Interviewer: One tyrosine on the target, a transcription regulator PadR N-terminal domain-containing protein from Bacillota, has side chains from two helices of our 90-residue minibinder gathered around it.

The target sequence is: MDTIPLSYANFLILWVLQTPSHGYEIMKNITEKTKKNVTIGPATIYRSLSYYQENGYIDLISEMDNKKKYKLTASGKELLNKQIEFLTLLYDMTEQERK

The starting binder is: SNVKGLSPKEREKELKKGLKELSKMMDKFLKDLEKATPKDFDDLESQIMDIFDKIATLEENHGEDDEDIQKKAQEHLEYIKLYDKKVKNN

This is the structural model for those sequences.
């Protein structure tokens, strides 16, 4: 079931996967981009990836040395865009109250 | 890896075996990191990925709150910092 809004963790994982990535790379990018405010552990990452893969939002690809990398499908890109639109709506809502 | 259906005693034995394997991987990483030059960095990152995957397997099989696994997970994060410093200084 592809429901908006996504949890922060699920959103960040999906967002990082705009670049094909291994689970370690996902963790590292999330930690760095959130300035160490969010670090998602290995098992949590792979459970989210399994969910996304089972629902057709990401594909497993192979690279040299048999490292598991994942990339977004067309459906995954669509889901990401819907979440970004929702976050934009929330941001705009708060900005109107500040004005 | 095959912990489904194991008794508590058998599961503990598999955990100890997995932690021993993880320790060997982490010891190899530190040795390789100490003597590494830039041509070795791709291999070091590959080792980081393998350690990450091993930790994920142990967490899934034995629980994310296992104290020994979390100690290794924390060591892995520290090793990543050491690796990042080495890459930055070269």
């Amino acid at each position: 079931m592809d429901t908006i809004p996504l949890s922060y963790a699920n959103f960040l994982i999906l967002w990082v996967l705009q670049t094909p990535s291994h689970g370690y790379e996902i963790m590292k990018n999330i930690t760095e981009k959130t300035k160490k405010n969010v670090t998602i552990g290995p098992a949590t990452i792979y459970r989210s990836l399994s969910y996304y893969q089972e629902n057709g939002y990401i594909d497993l690809i192979s690279e040299m040395d048999n490292k598991k990398k994942y990339k977004l499908t067309a459906s995954g890109k669509e889901l990401l865009n819907k979440q970004i639109e929702f976050l934009t709506l929330l941001y705009d809502m708060t900005e109107q109250e500040r004005k | 890896s095959n912990v489904k259906g194991l008794s508590p005693k058998e599961r503990e034995k598999e955990l100890k075996k997995g932690l021993k394997e993880l320790s060997k991987m982490m010891d190899k990483f530190l040795k390789d990191l100490e003597k590494a030059t830039p041509k070795d960095f791709d291999d070091l990152e590959s080792q980081i990925m393998d350690i990450f995957d091993k930790i994920a397997t142990l967490e899934e099989n034995h629980g994310e709150d296992d104290e020994d696994i979390q100690k290794k997970a924390q060591e892995h994060l520290e090793y990543i910092k050491l690796y990042d410093k080495k890459v930055k200084n070269n």

How do they meet?

Designer: That residue is the target's Tyr24. The binder's second helix runs past it toward the target's Pro42, Tyr46 and Arg47, with the third helix alongside. All structures and binding effects here are computed predictions rather than measurements.

Interviewer: Take methionine 49 to tryptophan, in the binder's second helix. The methionine rests against the target's His22, Tyr24, Glu25 and Lys67.

Designer: This candidate ranks far worse than the start. Trp49 touches the target's His22, Gly23, Tyr24 and Asn66, while the salt bridge to target Lys67 passes from binder Asp50 to Glu45. The bulky ring probably forces its neighbours to rearrange.

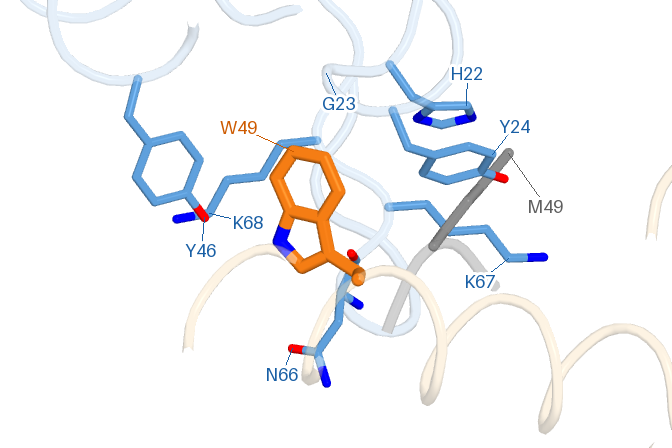
Methionine 49 to tryptophan, with the old side chain gray, the new one orange, and target residues including His22, Tyr24 and Lys67 blue. Here and below, any dashes link polar atoms that lie close in one sampled model; the discussion ignores those that don't recur across predictions.

Interviewer: And methionine 49 to phenylalanine, a smaller ring?

Designer: It also underperforms badly in silico, with no reliable binding arrangement. A flexible chain may fit here more easily than a rigid ring.

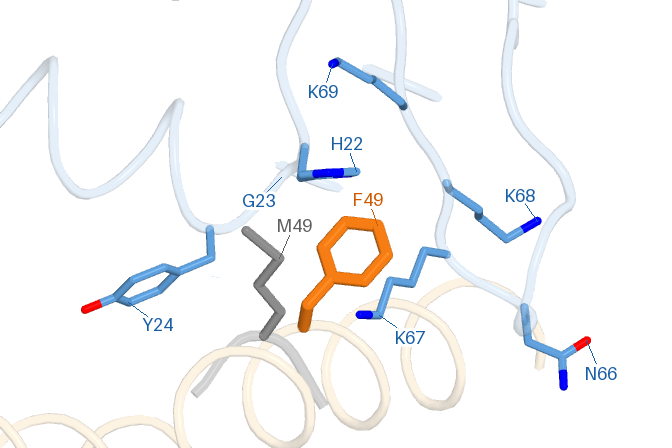
Methionine 49 to phenylalanine, with target His22, Tyr24 and Lys67.

Interviewer: What about phenylalanine 52 to asparagine? One helical turn along, this ring sits among the target's Gly23, Tyr24, Met27, Pro42 and Tyr46.

Designer: That is predicted to be severely damaging, and the binder's placement becomes uncertain. A small polar amide presumably leaves this largely nonpolar hollow unfilled.

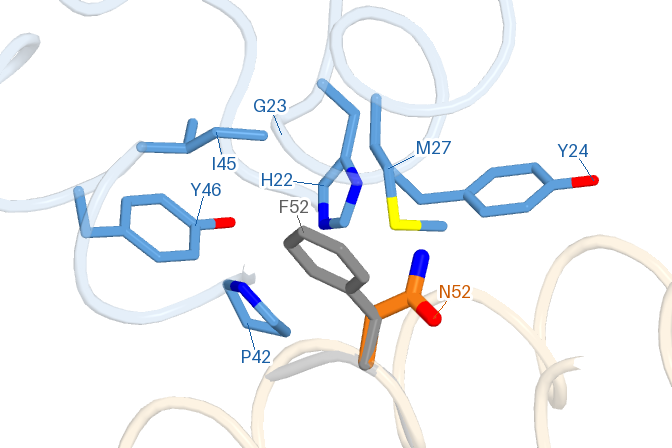
Phenylalanine 52 to asparagine, overlaid on the earlier pose, with target Tyr24, Met27 and Tyr46.

Interviewer: In the third helix, lysine 81 to glutamate replaces a residue with no consistent target contact.

Designer: It ranks better and becomes the current lead. Glu81 forms a salt bridge with Lys36 in a target loop, so the charge reversal likely helps by offering that lysine a partner.

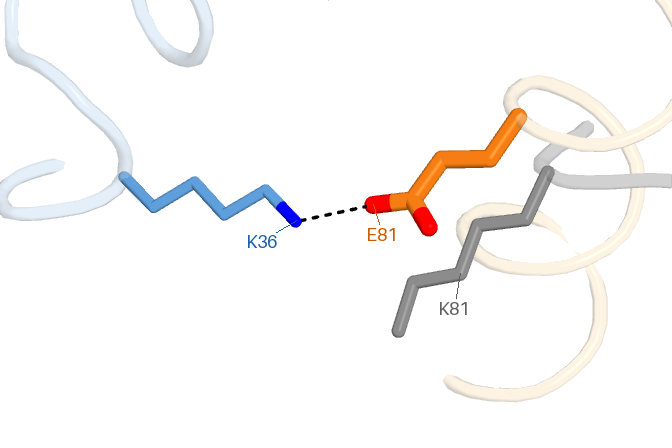
Lysine 81 to glutamate, with target Lys36.

Interviewer: With Glu81 carried forward, how does phenylalanine 52 to tryptophan fare in that nonpolar hollow?

Designer: It ranks far worse than the current lead. Trp52 keeps the old contacts and adds the target's Gly41 and Ile45, but binder Ile55, Glu64 and Leu77 lose contacts with target Pro42, Thr44 and Met27, respectively. The larger ring may wedge the surrounding interface apart.

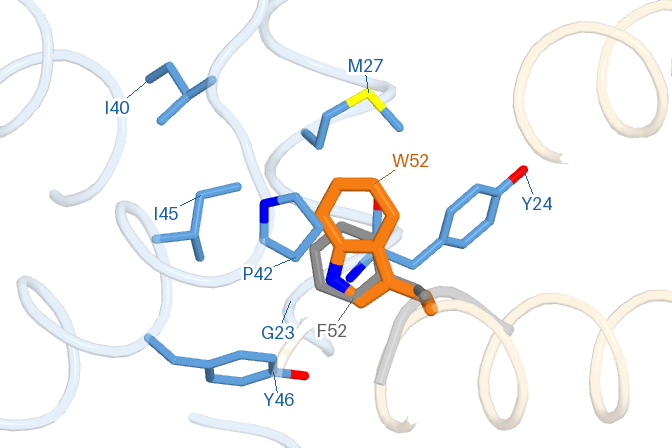
Phenylalanine 52 to tryptophan, with target Met27, Pro42 and Ile45.

Interviewer: Consider glutamate 60 to arginine. This second-helix glutamate has a salt bridge to the target's Arg47.

Designer: The replacement is predicted to be very damaging, and no dependable complex emerges. Setting one arginine opposite another plausibly turns attraction into repulsion.

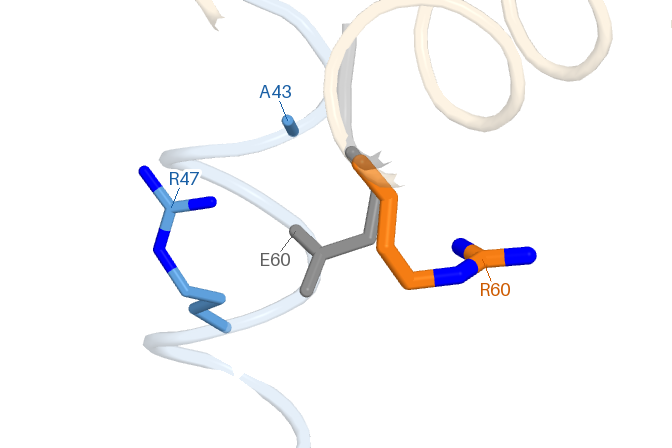
Glutamate 60 to arginine, overlaid on the earlier pose, with target Ala43 and Arg47.

Interviewer: And glutamate 45 to isoleucine, in the same helix? The glutamate leans on the target's Tyr24, close to its similarly charged Glu25.

Designer: That candidate ranks far worse, without a trustworthy placement. Any relief from repulsion seems outweighed, perhaps because a branched, nonpolar side chain suits this polar edge and the helix poorly.

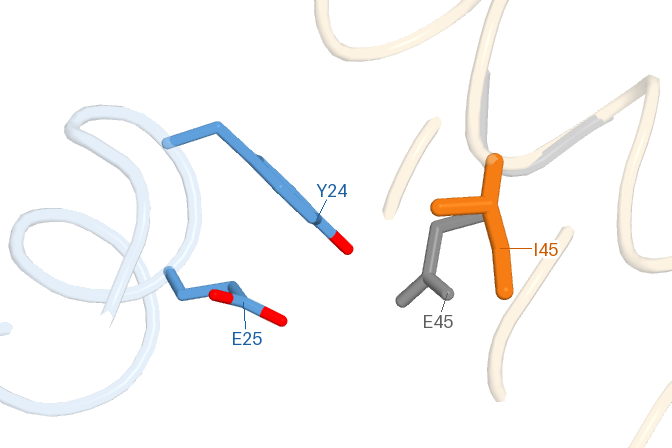
Glutamate 45 to isoleucine, overlaid on the earlier pose, with target Tyr24 and Glu25.

Interviewer: What does methionine 49 to aspartate do, where the methionine spans the target's His22, Tyr24, Glu25 and Lys67?

Designer: In silico, it underperforms by a wide margin. Asp49 touches only Tyr24 on the target. Binder Ser46 and Asp50 lose their links to target Lys67, and binder Asp53 its hydrogen bond to target His22. Aspartate is probably too short, and its charge unwelcome near the target's Glu25.

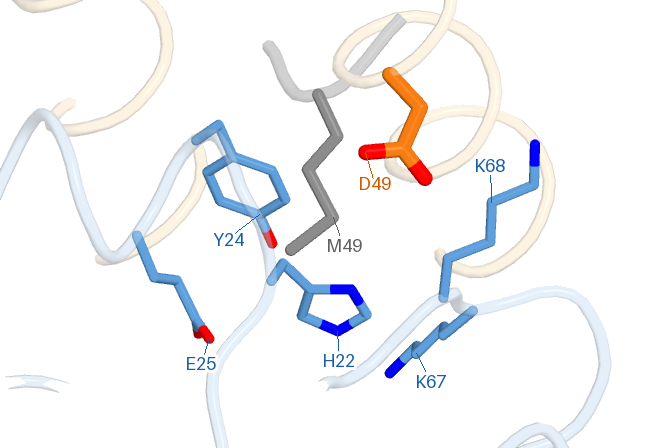
Methionine 49 to aspartate, with target His22, Tyr24, Glu25 and Lys67.

Interviewer: Now glutamate 64 to histidine, in a binder loop. The glutamate touches the target's Ala43, hydrogen-bonds to its Thr44 and pairs with its Arg47.

Designer: This ranks far worse. His64 merely rests against that arginine, and the links from binder Asp53 to target His22 and binder Glu81 to target Lys36 disappear. A mostly neutral ring apparently cannot stand in for the carboxylate.

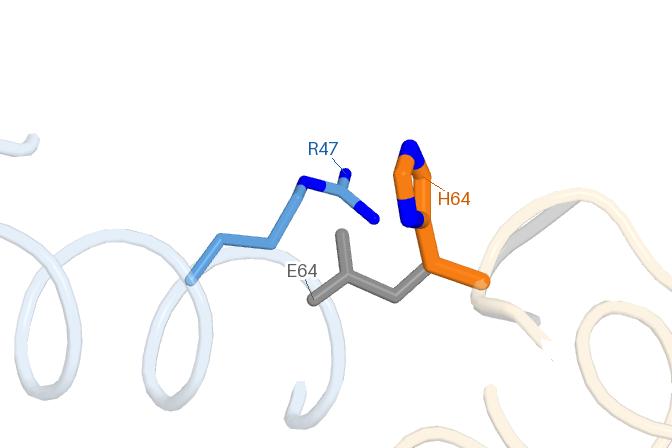
Glutamate 64 to histidine, with the old binder overlaid on the new pose beside target Arg47.

Interviewer: Back at the ring between the target's Tyr24 and Pro42, what of phenylalanine 52 to isoleucine?

Designer: It is predicted to be highly damaging, leaving the binding geometry unresolved. Being hydrophobic seems insufficient without the ring's reach and flat face.

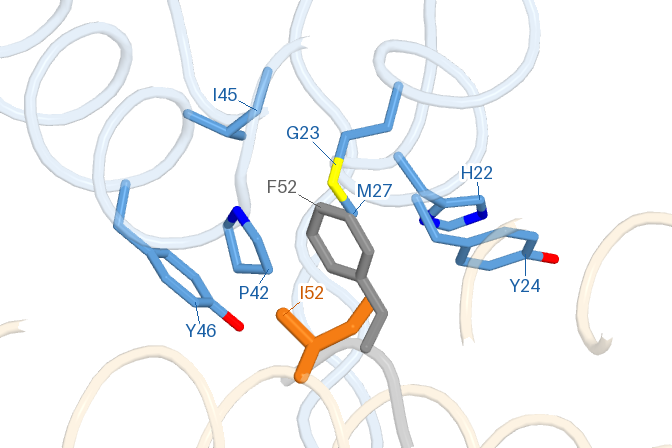
Phenylalanine 52 to isoleucine, with target Tyr24, Met27 and Pro42.

Interviewer: Phenylalanine 52 to tyrosine keeps that ring and adds a hydroxyl.

Designer: It too ranks far worse, with no convincing fit. The hollow may offer the hydroxyl neither room nor a hydrogen-bond partner.

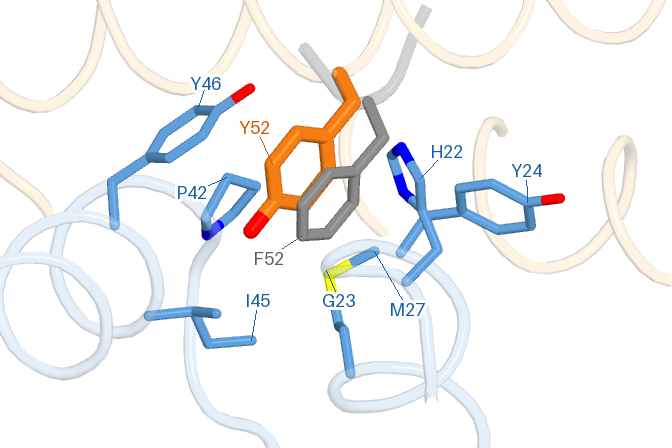
Phenylalanine 52 to tyrosine, with target Gly23, Met27 and Ile45.

Interviewer: And phenylalanine 52 to histidine, in the same spot?

Designer: Histidine underperforms heavily in silico, and the complex is again uncertain. Its ring is smaller and more polar. Together, these replacements suggest that the hollow selects for both shape and nonpolar character.

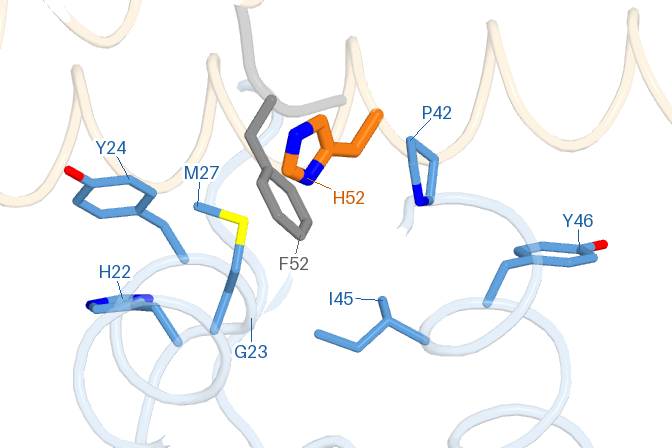
Phenylalanine 52 to histidine, with target Tyr24, Pro42 and Tyr46.

Interviewer: How about isoleucine 80 to tryptophan? In the current lead, this third-helix residue lies against the target's Tyr24 and Lys28.

Designer: It is predicted to be tolerated, ranking about the same, so the current lead keeps isoleucine. Trp80 retains both contacts and adds a hydrogen bond involving the backbone with target Tyr24, which binder His76 now touches too. There seems to be room for bulk, though the extra contacts bring no clear gain.

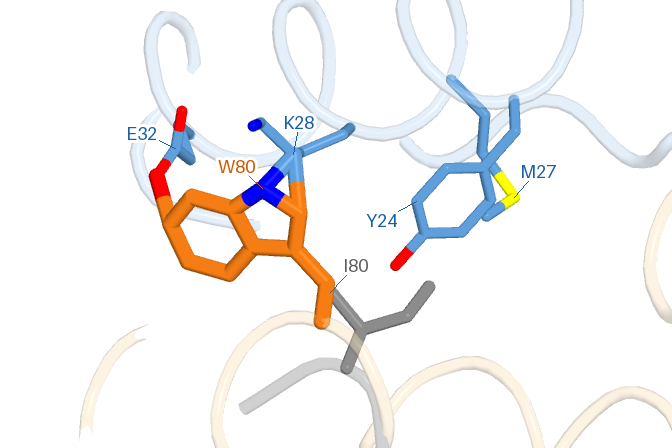
Isoleucine 80 to tryptophan, with target Tyr24 and Lys28.

Interviewer: Also in the third helix is glutamine 74 to leucine. The glutamine has no lasting contact with the target.

Designer: This candidate outperforms the current lead in silico and takes its place. Leu74 only grazes the target's Thr39. Binder Glu45 gains a hydrogen bond to target Tyr24, and binder Phe52 and Glu60 reach target Ile45 and Ala43, respectively. Meanwhile, binder Met49, Asp50 and Asp53 lose their respective links to target Glu25, Lys67 and His22. These mixed changes don't clearly explain the gain.

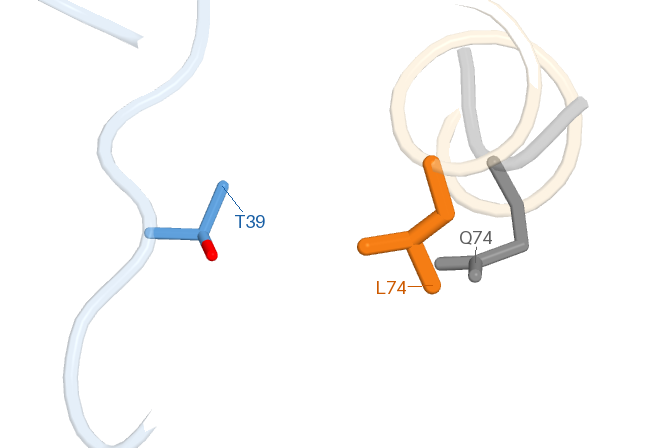
Glutamine 74 to leucine, with target Thr39.

Interviewer: With Glu81 and Leu74 in place, methionine 49 to phenylalanine comes up again. The methionine now touches the target's His22, Tyr24 and Lys67.

Designer: It ranks far worse here too. The binder sits differently, with Phe49 against the target's His22, Gly23, Tyr24, Met27, Pro42 and Ile45. That is largely the hollow where binder Phe52 sat, suggesting that the new ring competes for it.

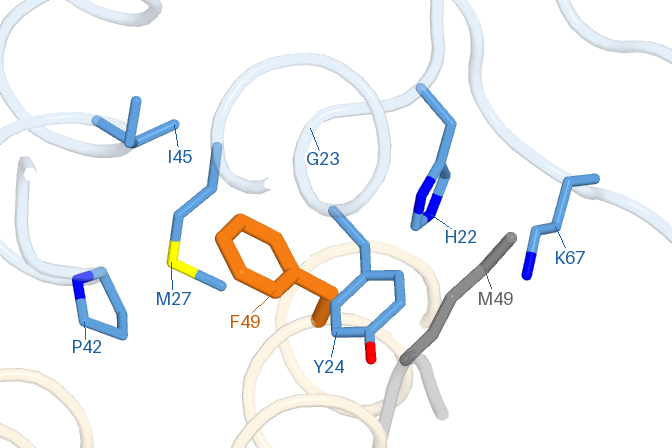
Methionine 49 to phenylalanine, with target Tyr24, Met27, Pro42 and Ile45.

Interviewer: What about aspartate 42 to glutamine? This second-helix residue has a backbone hydrogen bond with the target's Lys67.

Designer: The replacement is predicted to be strongly damaging, and the binder cannot be placed with confidence. A backbone contact doesn't readily explain that, although negative charge near the lysine may matter.

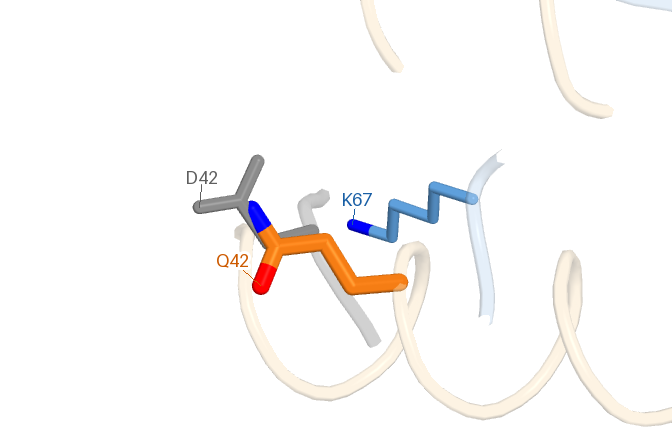
Aspartate 42 to glutamine, overlaid on the earlier pose, with target Lys67.

Interviewer: And alanine 73 to asparagine, at a third-helix position with no regular target contact?

Designer: That ranks better and becomes the current lead. Asn73 settles against the target's Pro42, so the longer side chain probably extends the interface where alanine falls short.

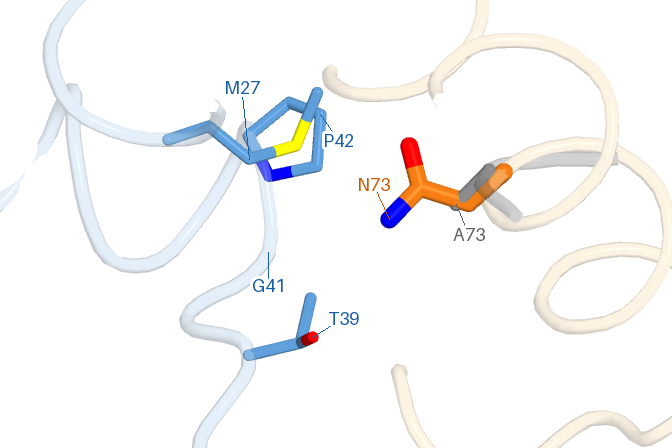
Alanine 73 to asparagine, with target Thr39, Gly41 and Pro42.

Interviewer: Which design comes out best overall?

Designer: That one, combining lysine 81 to glutamate, glutamine 74 to leucine and alanine 73 to asparagine. It ranks far better than the start, with a confidently predicted interface.

Its sequence is: SNVKGLSPKEREKELKKGLKELSKMMDKFLKDLEKATPKDFDDLESQIMDIFDKIATLEENHGEDDEDIQKKNLEHLEYIELYDKKVKNN

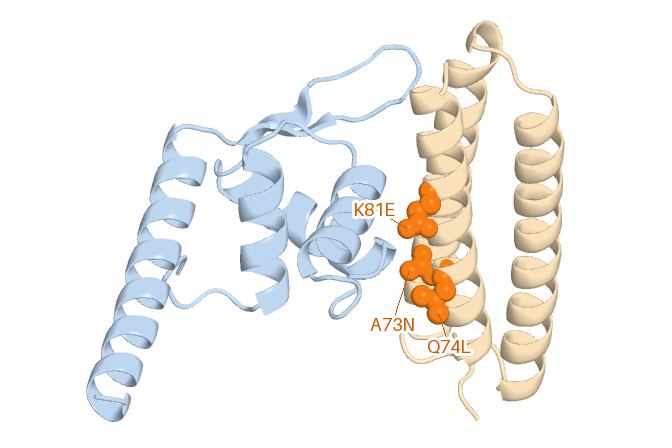
The final complex, with the target pale blue, the binder pale orange and side chains that differ from the start as orange spheres.

Interviewer: So what does this target want from a binder?

Designer: The predictions favor a closely fitted second helix, with Phe52 in the hollow by the target's Tyr24, Met27 and Pro42, and flexible Met49 beside it. They favor acidic binder residues on either side: Glu60 and Glu64 facing target Arg47, and Asp42 and Glu45 near target Lys67. They disfavor rings or aspartate at binder position 49, altered size or polarity at 52, and the tested replacements of those acids.

The predicted gains come from third-helix positions that start without steady contacts: asparagine at 73, leucine at 74 and glutamate at 81. The reasons are less certain for the latter two, since in the final model Leu74 has no steady contact and Glu81 lies near the target's like-charged Glu32, without its earlier salt bridge. Overall, the predictions favor preserving the core and its flanking acids while refining the rim.